# Reshaping a minibinder for a PTS sugar transporter subunit IIA

Our target was PTS sugar transporter subunit IIA from a Burkholderiaceae bacterium.

Target sequence: MDQSLLGKQDVLLDLDCQDRQGMFEAVGRYCQEQRGIAADTVVKSLAARETLGSTGLGQGVAVPHARVSGLTEPVTLFVRPKTPIAFGAPDGNPVQSFFFLLAPLDANERHLQILADVAEQLSGSQFRTQLGVSTSKEEICHLFPTRGAGAGAGVRA

Starting binder: MKRLEEKLSEEERIEVEKEDLEIFERAIKNLIILASSENPEYARKLIERMYERFEKRFEEVLQ

The predicted pose of the binder on its target:
């Protein structure tokens, strides 16, 4: 059964943060408020993952992800700060569009597929542009993949 | 007659395609890191399929 990756509550626009630590703290607070997961656990897990290599993909997008103790289901979240932040992306550009994936410790195929689908979509320049300019939480929710619709990537040769 | 996206100069189109290639490659690297403690058979098949799509999509750039 196919389910939407994001509800409107999972889209955070105009987040007021200045750096990676502040971004992770805001996400941690959101997860604690909305899903009951200790914020500090979320922050530590995300930070630990970044030490293995940047989750920035380039051209203003990143896929921060981590396994988080206490989760029973994956948590997906889209975040766009008021101003792009330095995130250590390999191309040296600041990041403005973040897709977070927080997975249970025992998660397996589903969270891998989610990351694969989203990160591959982010490799499309039209998709990145749409994410960067959208001001509607509902529009952003509809941009990310759901099973069954058959909507493909943009038209390519 | 042209689509709006075909207004890009050839030089701009090539640069965008190289950027997309790098992002796709980094996506694969990120997936490998996430998969390191998972079901290895499923992770391997997923990554192999991604590499196949990567090579096909960027065939002209990669040569």
């Amino acid at each position: 059964m196919d389910q939407s990756l994001l509800g409107k509550q999972d889209v955070l626009l105009d987040l007021d943060c200045q750096d990676r630590q502040g971004m992770f703290e805001a996400v941690g607070r959101y997860c604690q408020e909305q899903r009951g997961i200790a914020a500090d656990t979320v922050v530590k897990s995300l930070a630990a993952r970044e030490t293995l290599g940047s989750t920035g993909l380039g051209q203003g997008v990143a896929v921060p992800h981590a396994r988080v103790s206490g989760l029973t289901e994956p948590v997906t979240l889209f975040v766009r700060p008021k101003t792009p932040i330095a995130f250590g992306a390999p191309d040296g550009n600041p990041v403005q569009s973040f897709f977070f994936l927080l997975a249970p410790l025992d998660a397996n195929e589903r969270h891998l597929q989610i990351l694969a689908d989203v990160a591959e979509q982010l490799s499309g320049s039209q998709f990145r542009t749409q994410l960067g300019v959208s001001t509607s939480k509902e529009e952003i929710c509809h941009l990310f993949p759901t099973r069954g619709a058959g909507a493909g990537a943009g038209v390519r040769a | 007659m042209k689509r709006l996206e075909e207004k890009l100069s050839e030089e701009e189109r090539i640069e965008v395609e190289k950027e997309d290639l790098e992002i796709f490659e980094r996506a694969i690297k990120n997936l490998i890191i996430l998969a390191s403690s998972e079901n290895p058979e499923y992770a391997r098949k997923l990554i192999e399929r991604m590499y196949e799509r990567f090579e096909k999509r960027f065939e002209e750039v990669l040569q």

Every structure and binding outcome here was computed, and none was measured.

## 1. Leu34→Met

We began with Leu34→Met in the binder's first helix, and predicted binding was essentially unchanged. Leucine had nestled among the target's His65, His111, Leu112 and Leu115. The longer, more flexible methionine kept these neighbors, reached Leu101 and made a hydrogen bond from its backbone to Arg67. Either greasy side chain apparently suited this pocket. The starting design remained the parent, our best design so far.

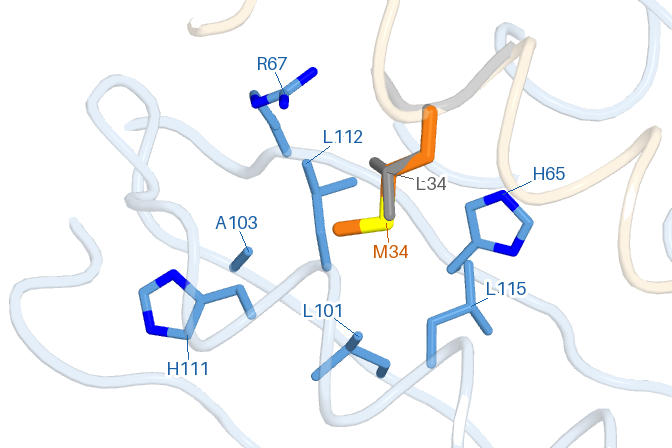
Leu34→Met near target His65, His111, Leu112 and Leu115, with the old side chain gray, the new one orange and target residues blue. Here and below, any dashes link polar atoms that lie close in one sampled model; the text counts only contacts that most of the models share.

## 2. Glu19→Phe

Glu19→Phe, earlier in that helix, gave a predicted loss. Glutamate had rested against the target's Gln59, which the ring only grazed. Perhaps this polar edge offered phenylalanine too little to bury itself against. We kept the parent.

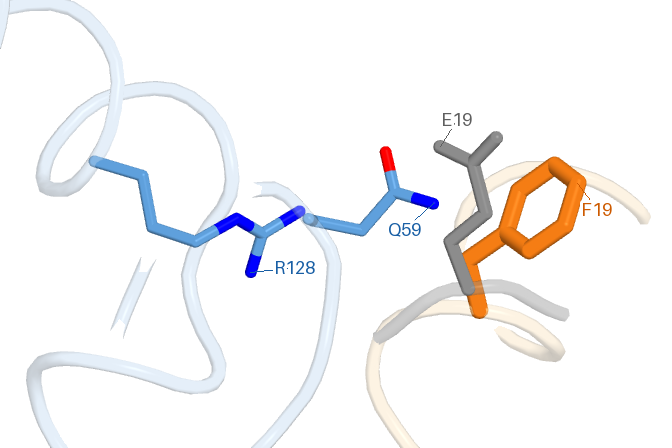
Glu19→Phe beside target Gln59 and Arg128.

## 3. Asp20→Tyr

With Asp20→Tyr, predicted binding stayed about level, so the parent stood. Aspartate had touched the target's Ser123 and formed a salt bridge with Arg128. Tyrosine lay against Ser123 and Gly124 but had no charge to offer, and the binder's Phe24 lost its packing. Notice, though, that the binder's Glu19 took over the salt bridge, which may have cushioned the change.

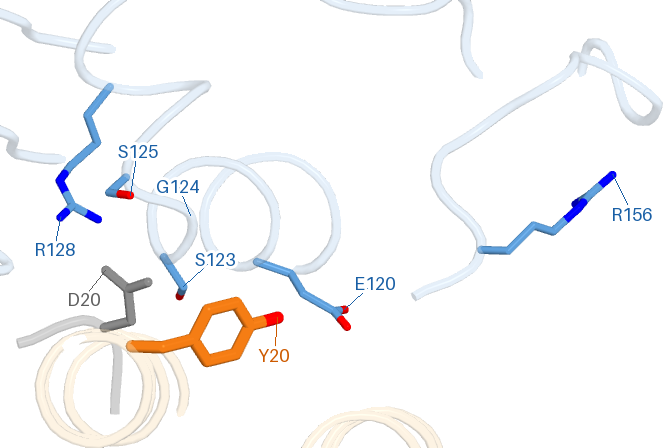
Asp20→Tyr near target Ser123, Gly124 and Arg128.

## 4. Glu5→Asp + Leu46→Tyr + Arg57→Ile

Glu5→Asp + Leu46→Tyr + Arg57→Ile was expected to hurt badly and was dropped. The model could not place this candidate reliably, so we had only the old contacts to consider. Glu5 had hydrogen-bonded to the target's Gln126. In the binder's second helix, Leu46 had leaned on target Leu112, Gln113 and Ala116, while Arg57 bonded to target Ser123. Tyrosine might have crowded its site, and isoleucine's side chain cannot hydrogen-bond, but the causes were inseparable.

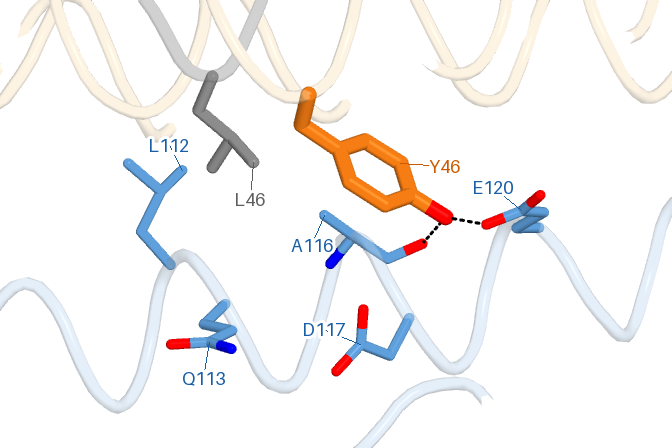
Leu46→Tyr near target Leu112, Gln113 and Ala116.

## 5. Glu19→Asp + Phe24→Leu + Ile33→Thr

Predicted binding was weaker with Glu19→Asp + Phe24→Leu + Ile33→Thr, and the parent stayed. All three first-helix side chains shrank. Asp19 still met the target's Gln59, and Thr33 still met Arg49 and Leu52. Leu24 kept target Glu120 but lost Ser123. Less buried surface was a plausible explanation, though no single substitution could be blamed.

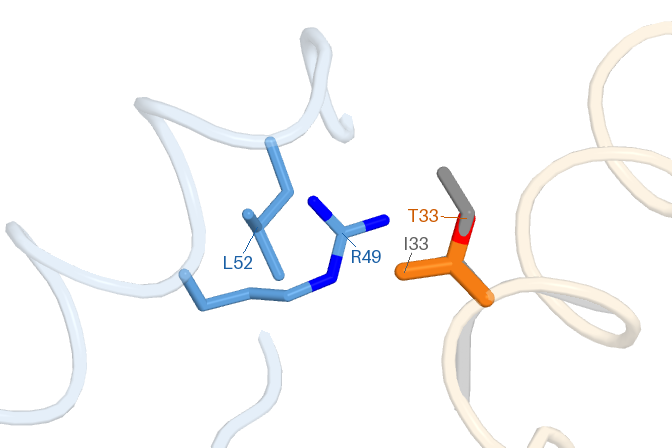
Ile33→Thr beside target Arg49 and Leu52.

## 6. Leu34→Phe + Tyr42→Asn + Met50→Ile

The candidate Leu34→Phe + Tyr42→Asn + Met50→Ile brought a predicted loss and was set aside. Phe34 extended leucine's contacts to the target's Arg67, Leu101 and Ala103, and Ile50 preserved methionine's contact with Ala116. But Tyr42, in the second helix, had covered target Glu109 and Leu112 and hydrogen-bonded to Gln113, and the short asparagine held none of them. The binder's Asn39 and Phe24 also lost contacts. Those losses may have outweighed the fuller pocket.

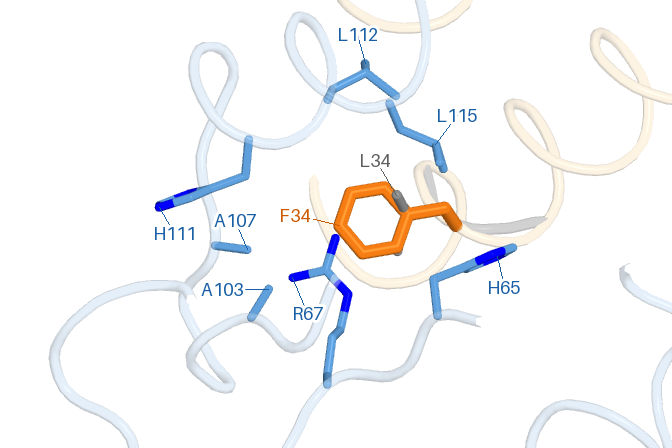
Leu34→Phe among target His65, Arg67, Ala103, Leu112 and Leu115.

## 7. Met1→Ser + Leu4→Phe + Ile33→Tyr

Predicted binding was stronger with Met1→Ser + Leu4→Phe + Ile33→Tyr, and this candidate became the parent. Positions 1 and 4, at the binder's amino terminus, had no lasting contact with the target before or after. Tyr33 kept isoleucine's contacts with target Arg49 and Leu52 and added a hydrogen bond to the Leu52 backbone. Elsewhere, binder Ala27 gained contact with target Leu57, while binder Glu38 lost its salt bridge to Arg67. A ring with a polar tip seemed well suited to position 33, but it was never tested alone.

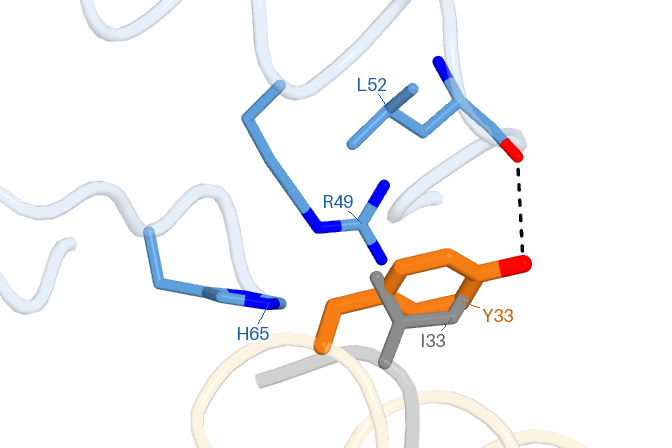
Ile33→Tyr near target Arg49, Leu52 and His65.

## 8. Phe24→Arg + Tyr42→His + Arg57→Asn

Phe24→Arg + Tyr42→His + Arg57→Asn produced a large predicted loss, leaving the parent in place. No trustworthy complex emerged. The substitutions removed the ring lying over target Glu120 and Ser123, shrank the ring beside Leu112, and shortened the side chain that bonded to Ser123. Any of these might have mattered.

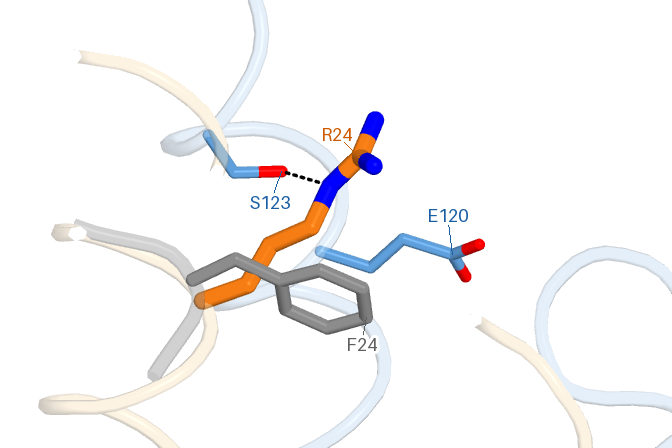
Phe24→Arg near target Glu120 and Ser123.

## 9. Asn39→Leu

Asn39→Leu, in the loop between the binder's helices, was expected to hurt. Asparagine had hydrogen-bonded to the target's Glu109, whereas leucine found no stable partner. A carboxylate welcomes a hydrogen-bond donor, and replacing that amide with hydrocarbon probably explained the loss. Asn39 stayed.

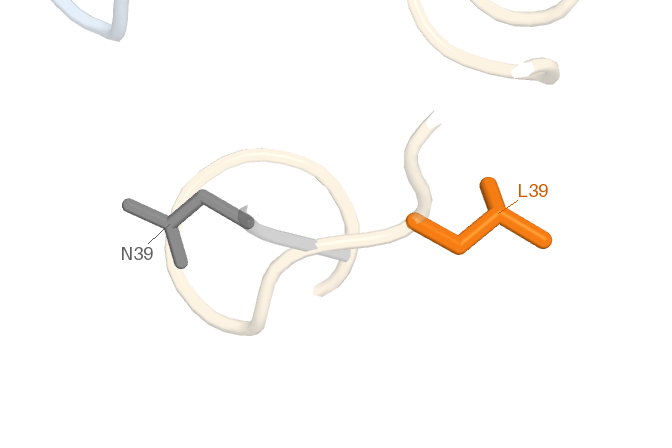
Asn39→Leu, with the old binder overlaid on the new pose and no target residue near enough to draw.

## 10. Tyr33→Gln + Ala35→Tyr + Arg57→Gln

For Tyr33→Gln + Ala35→Tyr + Arg57→Gln, predicted binding was far weaker, and we retained the parent. The binder's placement was too uncertain to interpret. It had given up the ring beside target Arg49 and Leu52, and gained bulk at loop position 35, whose backbone had bonded to target Arg67. Here again a steep drop accompanied replacement of Arg57, although always alongside other substitutions.

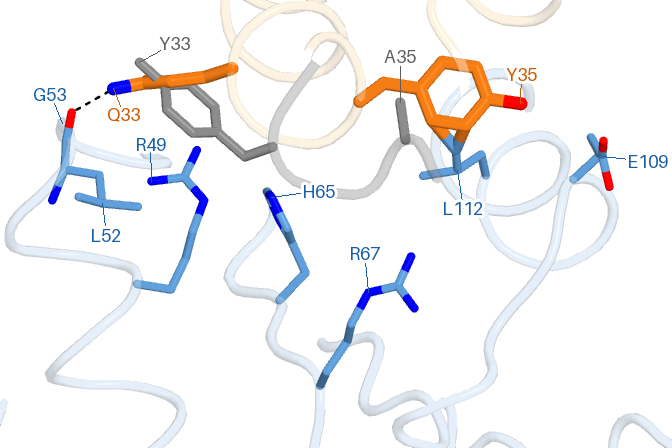
Tyr33→Gln + Ala35→Tyr near target Arg49, Leu52, Arg67 and Leu112.

## 11. Ile23→Ala + Phe24→Leu + Asn30→Leu

Ile23→Ala + Phe24→Leu + Asn30→Leu was expected to hurt severely and went no further. It yielded no dependable binding arrangement. In the parent's first helix, Ile23 had spanned the target's Leu57–Gln59 loop, Ser123 and Arg128, with Phe24 alongside, and Asn30 had hydrogen-bonded to target Arg49. Bulk and polarity changed together, so this candidate could not distinguish their effects.

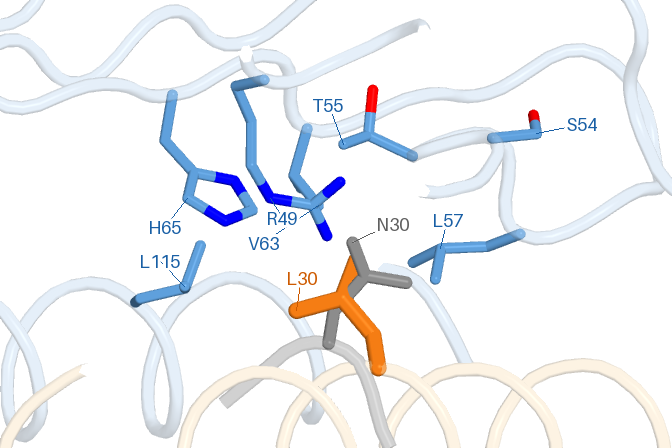
Asn30→Leu near target Arg49, Thr55, Leu57 and His65.

## 12. Asn30→Leu

On its own, Asn30→Leu weakened predicted binding, though less than the triple substitution had. Leucine kept asparagine's contact with the target's His65 and added Thr55 and Leu57, but forfeited the hydrogen bond to Arg49. The extra nonpolar contact apparently could not repay that bond. The parent was unchanged.

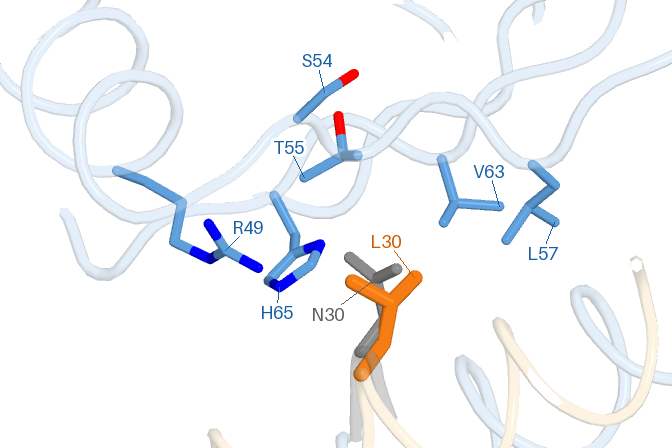
Asn30→Leu among target Arg49, Thr55, Leu57 and His65.

## 13. Leu31→Val

Leu31→Val gave a predicted gain and became the new parent. Both side chains sat in the first helix against the same hydrophobic patch, the target's Leu112, Leu115 and Ala116. Binder Ala35 regained contact with target Leu112, while binder Ala27 lost Leu57. The smaller valine may have let the helix settle more comfortably, but the contacts did not clearly explain the gain.

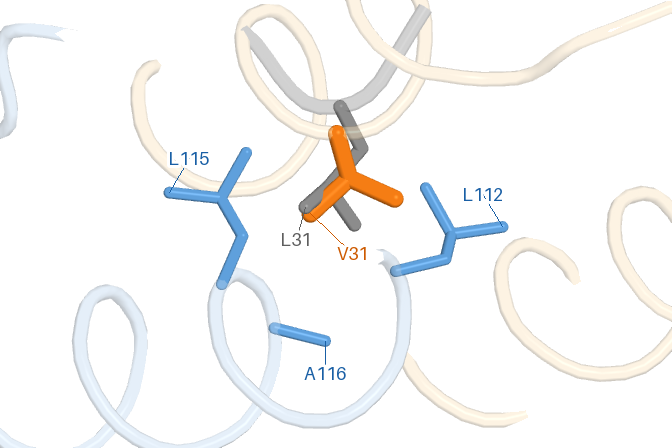
Leu31→Val against target Leu112, Leu115 and Ala116.

## 14. Ile23→Ala

Ile23→Ala alone caused a large predicted loss, so isoleucine stayed. It had bridged the target's Leu57, Gly58 and Gln59 on one side and Ser123 and Arg128 on the other. Alanine's methyl group maintained none of this, and the binder adopted a different pose. That suggested Ile23 was an anchor, and its removal could have accounted for much of candidate 11's drop.

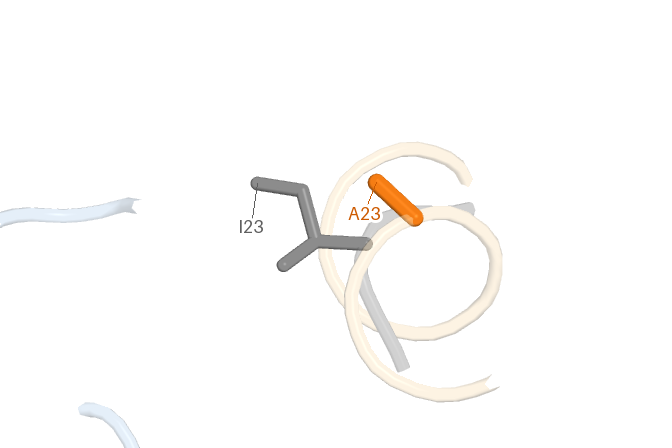
Ile23→Ala, with the old binder overlaid on the new pose and no target residue near enough to draw.

## 15. Arg26→Asn

Predicted binding was much weaker with Arg26→Asn, and we kept the parent. From the first helix, arginine had hydrogen-bonded to the backbone of target Leu57 and touched both Leu57 and Pro90. Asparagine preserved the Leu57 interactions but fell short of Pro90, and binder Phe24 lost Glu120 and Ser123. Arginine's length therefore seemed useful in this setting.

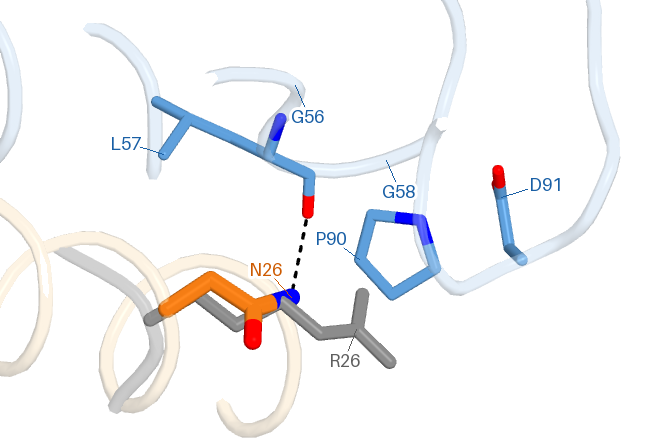
Arg26→Asn near target Leu57, Gly58 and Pro90.

## 16. Arg26→Asn + Leu34→Phe + Leu46→Ile

Arg26→Asn + Leu34→Phe + Leu46→Ile left predicted binding about the same, and the parent stood. Asn26 again missed the target's Pro90, Ile46 lost Ala116, and binder Tyr42 lost its bond to Gln113. But Phe34 reached further than leucine, touching target Leu101, Ala103 and His111, and binder Phe24 kept its contacts. The companion substitutions together offset the predicted cost of Asn26, possibly by filling that pocket, though their shares were unknown.

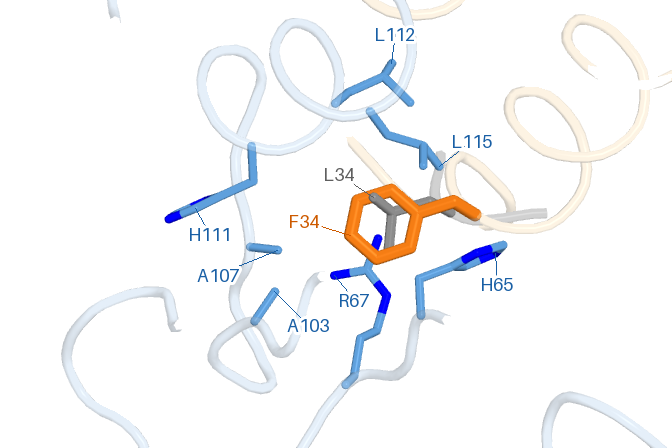
Leu34→Phe among target His65, Ala103, His111, Leu112 and Leu115.

## What the predictions favored

The best design was candidate 13, carrying Met1→Ser + Leu4→Phe + Leu31→Val + Ile33→Tyr. Its predicted binding was stronger than the starting binder's, and its interface was modelled with confidence.

Final binder: SKRFEEKLSEEERIEVEKEDLEIFERAIKNVIYLASSENPEYARKLIERMYERFEKRFEEVLQ

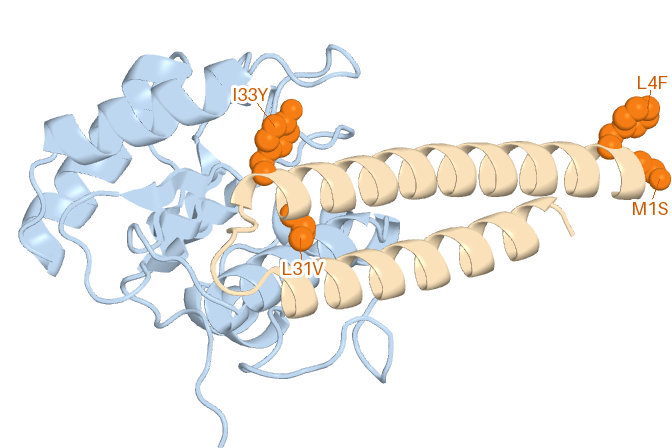
The final complex, with the target pale blue, the binder pale orange and side chains that differ from the start as orange spheres.

The predictions favored a hydrophobic center. Binder Ile23 supplied bulk between the target's Leu57 loop and Ser123, while compact Val31 suited the Leu112–Ala116 patch. Binder position 34 accepted leucine or methionine, and phenylalanine in one combination. Aromatic rings at 24, 33 and 42, along with Leu46, belonged to the best design, though their support came from combined substitutions.

Around that center, the predictions favored polar partners: binder Asn30 for target Arg49, Asn39 for Glu109, and the long Arg26 for the Leu57 backbone and Pro90. An acidic residue near target Arg128 and binder Arg57 facing Ser123 also looked worth preserving, on less direct evidence. The changes to avoid, by these predictions, were trimming Ile23, shortening Arg26 without compensation, and putting greasy side chains in place of the polar ones at 19, 30 and 39.